Two Helices Against a Greasy, Lysine-Rimmed Groove: A Minibinder for ComFB

Target, competence protein ComFB from Cyanobacteriota (possibly one domain of it): MEPLIYRNAIEPIVAQEVERQLEKLSPKLVSYINPAQVIAYALNRLPTLYATSEEGWKKQQEKANTELAKEITTAVKWGLNVVLQDPFKSSTPLKLQEQTGDKYERRNTSDRRYNFREHL
Starting binder, a 65-residue minibinder: GSDLEEYLEEMAEELEDEFYQELQGLIDEDDDEEDEEELREMFKEAVRKFVRKLLKREMEEEEQQ

Predicted structure:
């Protein structure tokens, strides 16, 4: 069974904005900032724009880049503020996982592509 | 002693000013009027907390040597 695929279209846009803002800061300051923490903070304060298709992905990214541009820039600035207040917090980074939505990987007894062909 | 504490406080103020000016550049670059002053005050306080924690770590590391 193939895994379910769904993605939040705002994630790469937020990551890009975090990188853009950090590039304007000196390396001395940036060395104390974990970008993943800034990204996560901003994402948690922004609407989610999930998509399951290429067409939905494109539409949701257009919405983010046009209707949410200011909210994204501001959320990243607030995330920088929060991260700077405790930059030495000890934590264990997340490990890479093989797929999103992993908790709902089902036995797919109704694979419709396969079933379609078999029944024809 | 008190001479070391005074020196560290002066370093803290210089670092705070340096880092705040960098962050102020982000606020100035393309902010609307909304929230700009609030962001400035929050960055000021964040930088103050950051620098004090940084210097505290430096002092603790030196005392362990």
């Amino acid at each position: 069974m193939e895994p379910l695929i769904y993605r939040n279209a705002i994630e790469p846009i937020v990551a890009q904005e975090v990188e853009r803002q950090l590039e304007k800061l000196s390396p001395k300051l940036v060395s104390y900032i974990n970008p993943a923490q800034v990204i996560a903070y901003a994402l948690n304060r922004l609407p989610t724009l999930y998509a399951t298709s290429e067409e939905g992905w494109k539409k949701q990214q257009e919405k983010a880049n046009t209707e949410l541009a200011k909210e994204i820039t501001t959320a990243v600035k607030w995330g920088l503020n929060v991260v700077l207040q405790d930059p030495f917090k000890s934590s264990t980074p997340l490990k890479l996982q093989e797929q999103t939505g992993d908790k709902y990987e089902r036995r797919n007894t109704s694979d419709r592509r396969y079933n379609f062909r078999e029944h024809l | 002693g008190s001479d070391l504490e005074e020196y560290l406080e002066e370093m803290a103020e210089e670092l705070e000013d340096e880092f705040y000016q960098e962050l102020q550049g982000l606020i100035d670059e393309d902010d609307d009027e909304e929230d700009e002053e609030e962001l400035r005050e929050m960055f000021k306080e964040a930088v103050r907390k950051f620098v004090r924690k940084l210097l505290k770590r430096e002092m603790e590391e030196e005392e362990q040597q």

The site on the target combined a greasy center with a charged rim. Leu29, Tyr32, Leu80 and Leu84 offered nonpolar surface, Trp78 and Asn81 lay alongside, and the loop residues Asp86, Pro87 and Phe88 closed one end. Arg20, Lys24, Lys70 and Lys77 supplied positive charge. The binder met this surface with two helices. In helix 1, Leu23 and Leu26 packed against the target while Glu22 and Glu29 made polar contacts; in helix 2, Leu39, Met42, Phe43, Phe50 and Leu54 supplied most of the nonpolar contact, and Lys53 reached Asp86. All structures and binding outcomes here are computer predictions; none has been measured in the laboratory.

The first variant carried three mutations: valine in place of Ile27, leucine in place of Phe50 and asparagine in place of Arg52. Introducing them was predicted to lower binding to the target greatly, so the starting design remained the current lead. Phe50 of the binder had packed on the target's Leu29, Tyr32, Leu84 and Pro87, whereas Ile27 only grazed Lys77 and Arg52 had no steady contact. The variant gave no reliable docked structure. Losing the aromatic ring at position 50 may have mattered most, but the three changes were not separated.

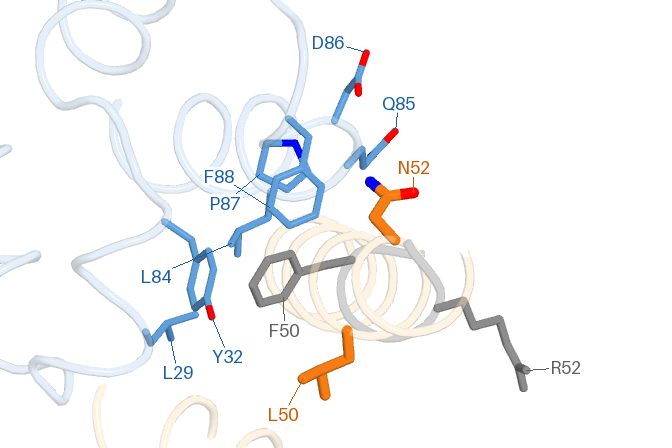
Leucine in place of Phe50 and asparagine in place of Arg52, laid onto the earlier design's pose, near Leu29, Tyr32, Leu84 and Phe88 of the target; old side chains are gray, new ones orange and target residues blue. These views use one predicted model apiece and draw its polar contacts as dashes; the text goes by what most predictions agree on, which may be fewer bonds.

The next variant put alanine in place of Leu15, phenylalanine in place of Leu26 and phenylalanine in place of Leu54. In this binder, the combination was predicted to reduce binding greatly, and the lead was unchanged. Leu26 had packed on the target's Gln21, Lys24 and Leu25, and Leu54 on Tyr32 and Phe88; Leu15 had only a marginal contact with Lys28. The model could not place the new version with confidence. One possible reason is that the bulkier phenylalanines did not fit where leucine had.

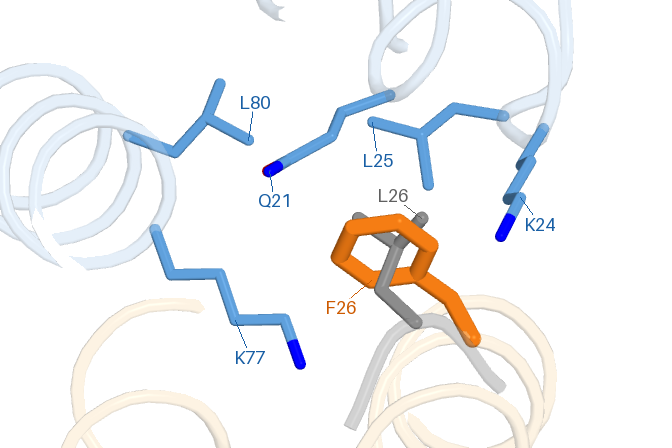
Phenylalanine in place of Leu26, near Gln21, Lys24, Leu25, Lys77 and Leu80 of the target.

A third variant combined valine in place of Glu22, methionine in place of Leu39 and leucine in place of Ala46. The model suggested that these mutations left affinity for the target far lower than before, and the lead stood. The side chain of Glu22 had hydrogen-bonded to Ser26 of the target, both to its backbone and to its side chain. Valine cannot form such bonds, a likely part of the loss, although Leu39 had also packed on Lys77 and Ala46 on Asn81, and no dependable pose remained for comparison.

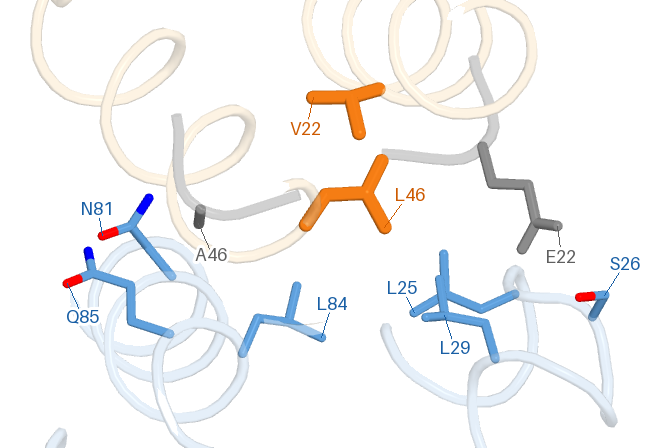
Valine in place of Glu22 and leucine in place of Ala46, laid onto the earlier design's pose, near Leu25, Ser26, Leu29 and Asn81 of the target.

Next came a single mutation, proline in place of Leu54 in helix 2. The predicted verdict was strongly destabilizing for binding, and the lead was kept. Leu54 had rested against the target's Tyr32 and Phe88. Proline is poorly tolerated within helices, so it probably disturbed the helix itself as well as removing the leucine side chain; the binder no longer docked in a consistent way.

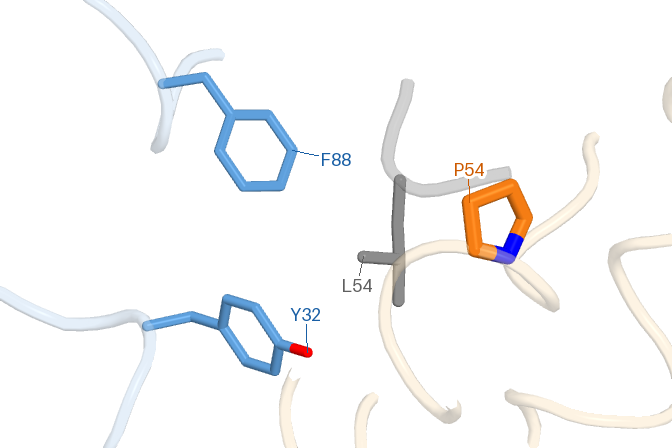
Proline in place of Leu54, laid onto the earlier design's pose, near Tyr32 and Phe88 of the target.

Another variant had isoleucine in place of Glu22, threonine in place of Ile27 and tyrosine in place of Phe50. After these mutations, the binder was expected to show a large loss in affinity relative to the current lead, which was retained. Glu22 again gave up a side chain able to hydrogen-bond to Ser26, and Phe50 gained a polar hydroxyl in a largely nonpolar pocket. Either could have contributed, but the joint test cannot say which, and the predicted placement was unreliable.

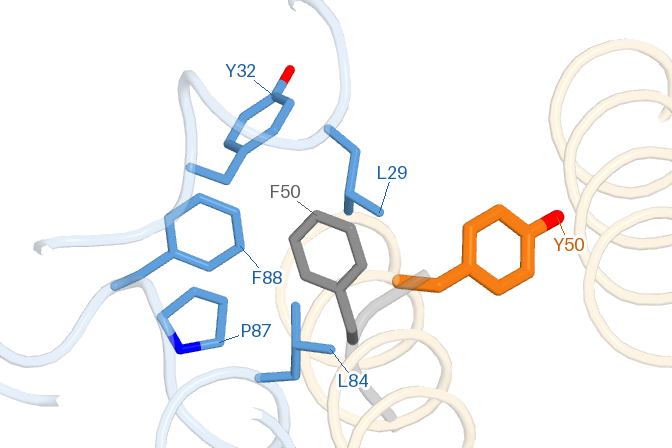
Tyrosine in place of Phe50, laid onto the earlier design's pose, near Leu29, Tyr32, Leu84, Pro87 and Phe88 of the target.

The following variant placed asparagine at Glu22, valine at Leu26 and valine at Ala46. Its grip on the target was predicted to loosen, plainly though not drastically, and the lead did not change. Here the pose survived. Asn22 kept both hydrogen bonds to Ser26, Val26 still packed on Gln21 and Lys24, and Val46 added contacts with Leu84 and Gln85. Elsewhere, Phe43 lost its packing on Lys77, Lys53 lost its salt bridge with Asp86, and Glu29 came close to the target's Glu17, which carries the same charge. Those changes may explain the loss, though not which mutation caused it.

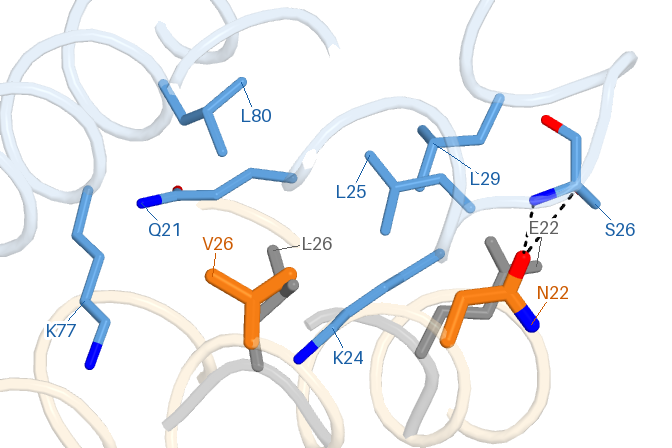
Valine in place of Leu26 and asparagine in place of Glu22, near Gln21, Lys24, Ser26, Leu29 and Lys77 of the target.

Position 26 was then tested alone, with alanine in place of Leu26. Introducing this mutation was predicted to lower binding to the target greatly, leaving the lead as it was. Leucine had packed on Gln21, Lys24 and Leu25, while its backbone hydrogen-bonded to Lys77. Alanine is much smaller, and the missing nonpolar bulk probably accounts for the collapse of the predicted pose.

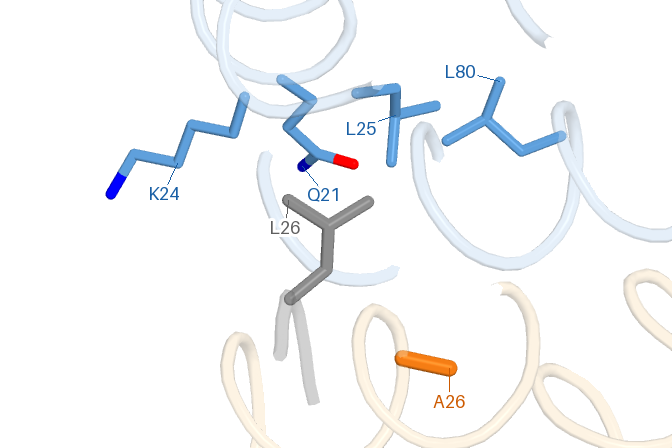
Alanine in place of Leu26, laid onto the earlier design's pose, near Gln21, Lys24, Leu25 and Leu80 of the target.

Phenylalanine in place of Glu22, proline in place of Leu26 and tryptophan in place of Met42 were introduced together. In this binder, the set was predicted to reduce binding greatly, and the lead held. Met42 had packed on the target's Trp78 and Asn81, with a backbone hydrogen bond to Asn81. The proline in helix 1 is a strong suspect, since it tends to disrupt helices, but the larger aromatics may have shared in the failure to dock.

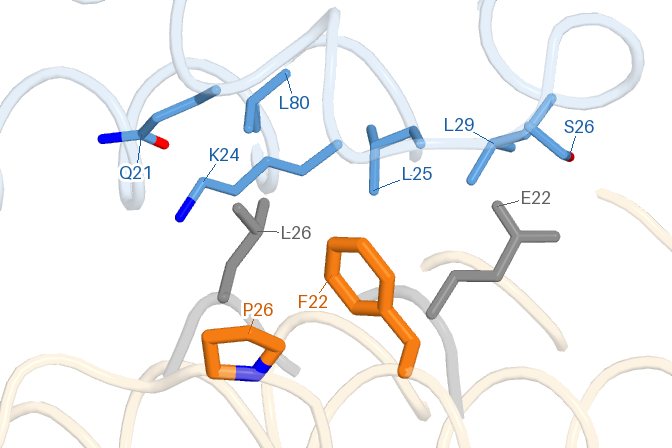
Phenylalanine in place of Glu22 and proline in place of Leu26, laid onto the earlier design's pose, near Gln21, Lys24, Ser26 and Leu29 of the target.

The next variant carried one mutation, valine in place of Leu55 in helix 2. The model suggested that it left affinity for the target higher than before, and this variant became the current lead. Neither side chain had a steady contact with the target. Ile27 now packed on Lys77 and Asp30 formed a salt bridge with Arg20, but Asp30 also sat near the like-charged Glu17, and the backbone bond from Leu26 to Lys77 was lost. These mixed changes do not clearly explain the gain.

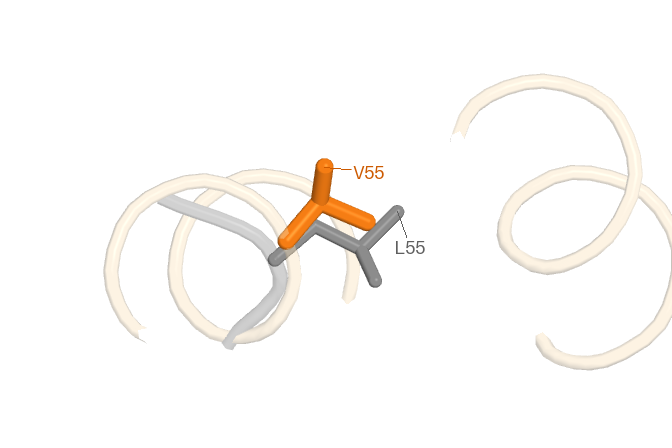
Valine in place of Leu55, with no target residue close enough to be drawn.

Onto that lead went histidine in place of Met11, glycine in place of Ala12 and isoleucine in place of Phe19. The predicted verdict was stabilizing for binding, and the triple variant became the current lead, still carrying Val55. Positions 11 and 12 did not touch the target before or after. Ile19 kept the contact with Leu29 but not the one with Lys28. The pose shifted: Glu29 gained a salt bridge with Lys77, Asp30 gained one with Lys70, and the backbone bond from Leu26 to Lys77 returned, while Glu18 lost its salt bridge with Lys28. Better charge pairing may have helped, but the credit cannot be divided among the three mutations.

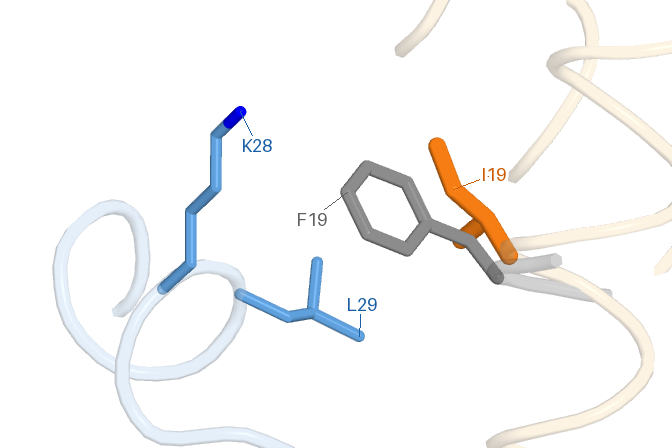
Isoleucine in place of Phe19, near Lys28 and Leu29 of the target.

The next variant had phenylalanine in place of Ile19, leucine in place of Asp32 and alanine in place of Met42. After these mutations, the binder was expected to show a large loss in affinity relative to the current lead, which stayed in place. Asp32, in the loop between the helices, had lain at the edge of contact with Lys70. Leucine there removes a negative charge near a positive one, a possible cause, but no trustworthy pose was available to test the idea.

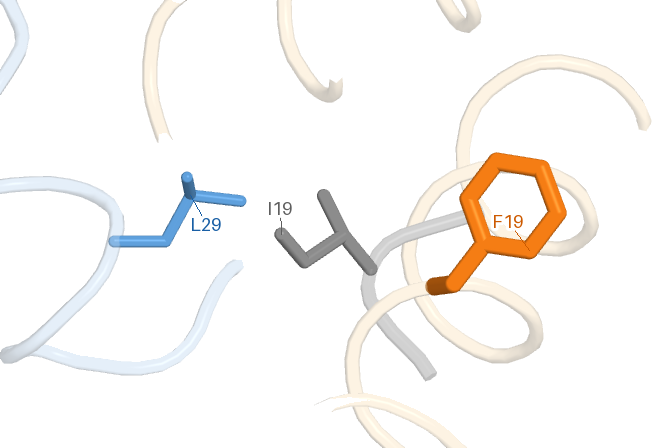
Phenylalanine in place of Ile19, laid onto the earlier design's pose, near Leu29 of the target.

Two of those mutations reappeared, phenylalanine in place of Ile19 and alanine in place of Met42, now with isoleucine in place of Lys49. The grip of this variant was predicted to neither tighten nor loosen appreciably, and the lead was not replaced. Phe19 still packed on Leu29, Ala42 kept Trp78 and the backbone bond to Asn81, and Ile49 kept packing on Gln85 without the hydrogen bond. Salt bridges from Glu29 to Lys77 and from Asp30 and Asp35 to Lys70 disappeared, but new nonpolar contacts from Leu23, Leu26 and Leu39 may have compensated. The result also shifts suspicion in the preceding variant toward Leu32, unless Ile49 was masking a cost.

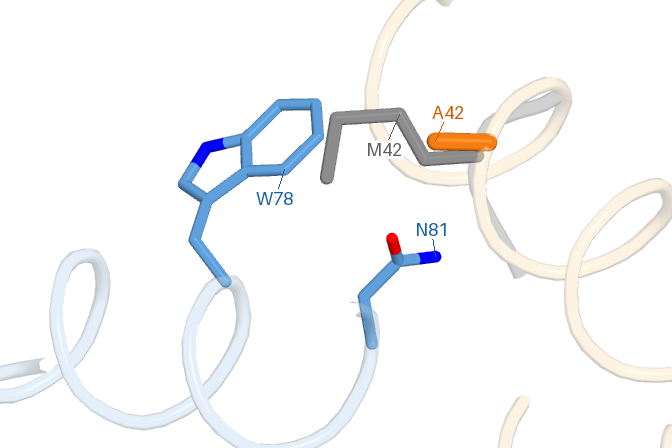
Alanine in place of Met42, near Trp78 and Asn81 of the target.

Alanine in place of Phe43 was tested alone. Introducing it was predicted to lower binding to the target, a plain loss rather than a collapse, and the lead remained. Phe43 had packed on Lys77, Leu80 and Asn81; Ala43 only brushed Asn81. The smaller side chain probably left too much nonpolar surface uncovered, and new contacts from Leu39 to Trp78 and from Met42 to Val82 did not make up for it.

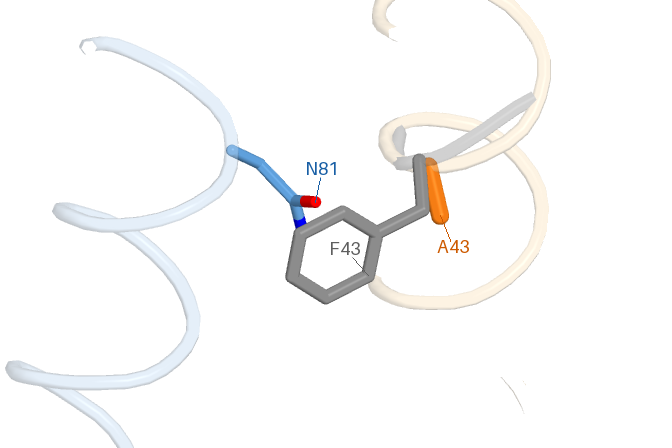
Alanine in place of Phe43, with the old binder laid onto the new pose, near Asn81 of the target.

Alanine in place of Phe50 was likewise a single mutation. In this binder, it was predicted to reduce binding greatly, so the lead was retained. Phe50 had filled the space among Leu29, Tyr32, Leu84 and Pro87. Alanine has neither the size nor the aromatic ring to do so, which plausibly explains why the model lost its confident docking.

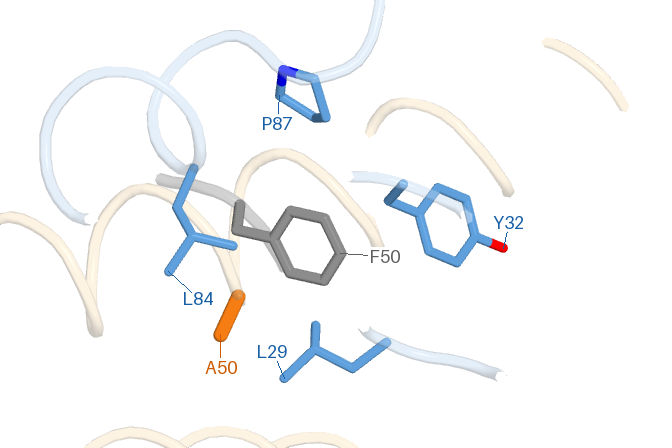
Alanine in place of Phe50, laid onto the earlier design's pose, near Leu29, Tyr32, Leu84 and Pro87 of the target.

The next variant joined phenylalanine in place of Leu23, methionine in place of Leu54 and glutamate in place of Arg57. The model suggested that these mutations left affinity for the target about where it was, and the lead stayed. Phe23 reached Leu29 and Leu80 as well as Leu25 and Leu84, whereas Met54 only skimmed Tyr32 and Phe88. Glu57 still packed on Phe88. The wider contact at position 23 may have offset the weaker one at 54.

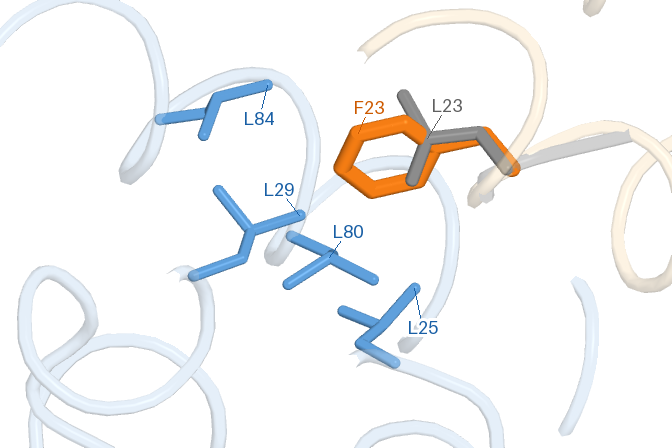
Phenylalanine in place of Leu23, near Leu25, Leu29, Leu80 and Leu84 of the target.

The last variant had asparagine in place of Arg57. The predicted verdict was neutral for binding, and the lead was not displaced. Asn57 still packed on Phe88, Lys53 added a contact with Pro87, and Leu54 one with Phe88. Since the contact with Phe88 survived, the positive charge of arginine appears unnecessary here.

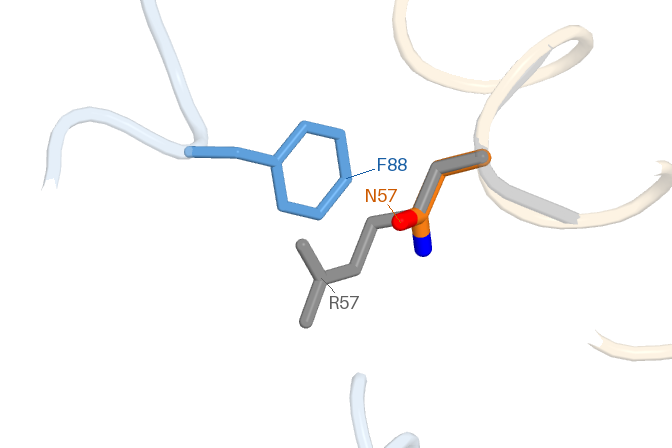
Asparagine in place of Arg57, with the old binder laid onto the new pose, near Phe88 of the target.

The best design overall was therefore the lead carrying His11, Gly12, Ile19 and Val55, predicted to bind far better than the starting design.

Final binder: GSDLEEYLEEHGEELEDEIYQELQGLIDEDDDEEDEEELREMFKEAVRKFVRKLVKREMEEEEQQ

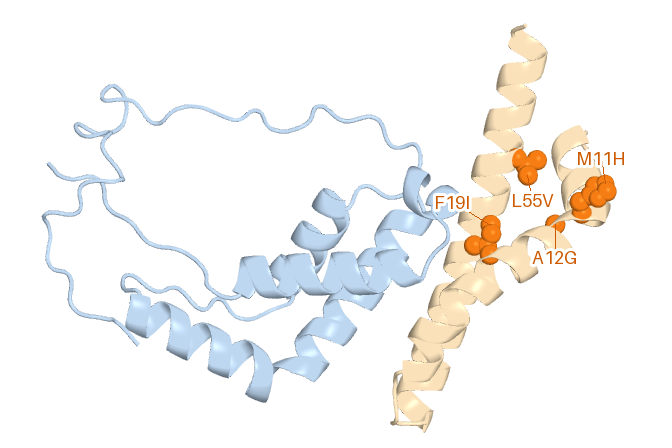
The whole final complex, with the target in pale blue, the binder in pale orange and the side chains that differ from the start shown as orange spheres.

The predictions favor a binder that fills the target's greasy center and matches its charged rim. Position 50 most clearly calls for phenylalanine, against Leu29, Tyr32, Leu84 and Pro87: alanine alone failed badly, and leucine and tyrosine failed in combinations. Position 26 favors leucine; alanine alone was very costly, and no replacement tried there, always in company, did well. Phenylalanine at 43 is also worth keeping, to cover Lys77 and Leu80.

At position 22, a side chain that can hydrogen-bond to Ser26 seems preferable. Every nonpolar replacement accompanied a severe loss, while asparagine accompanied a milder one, though none was tested alone. Acidic residues at 29, 30 and 35 suit the target's lysines, but one variant lost several of those salt bridges without a predicted penalty, so they look helpful rather than indispensable. Positions 19, 23, 42 and 57 appear more tolerant, within limits: tryptophan at 42 appeared only in a failed combination. Proline within the helices is best avoided, on the clear evidence at 54 and the less certain evidence at 26. Finally, the gain from valine at 55 shows that positions away from the interface deserve testing, even when the contacts do not reveal why.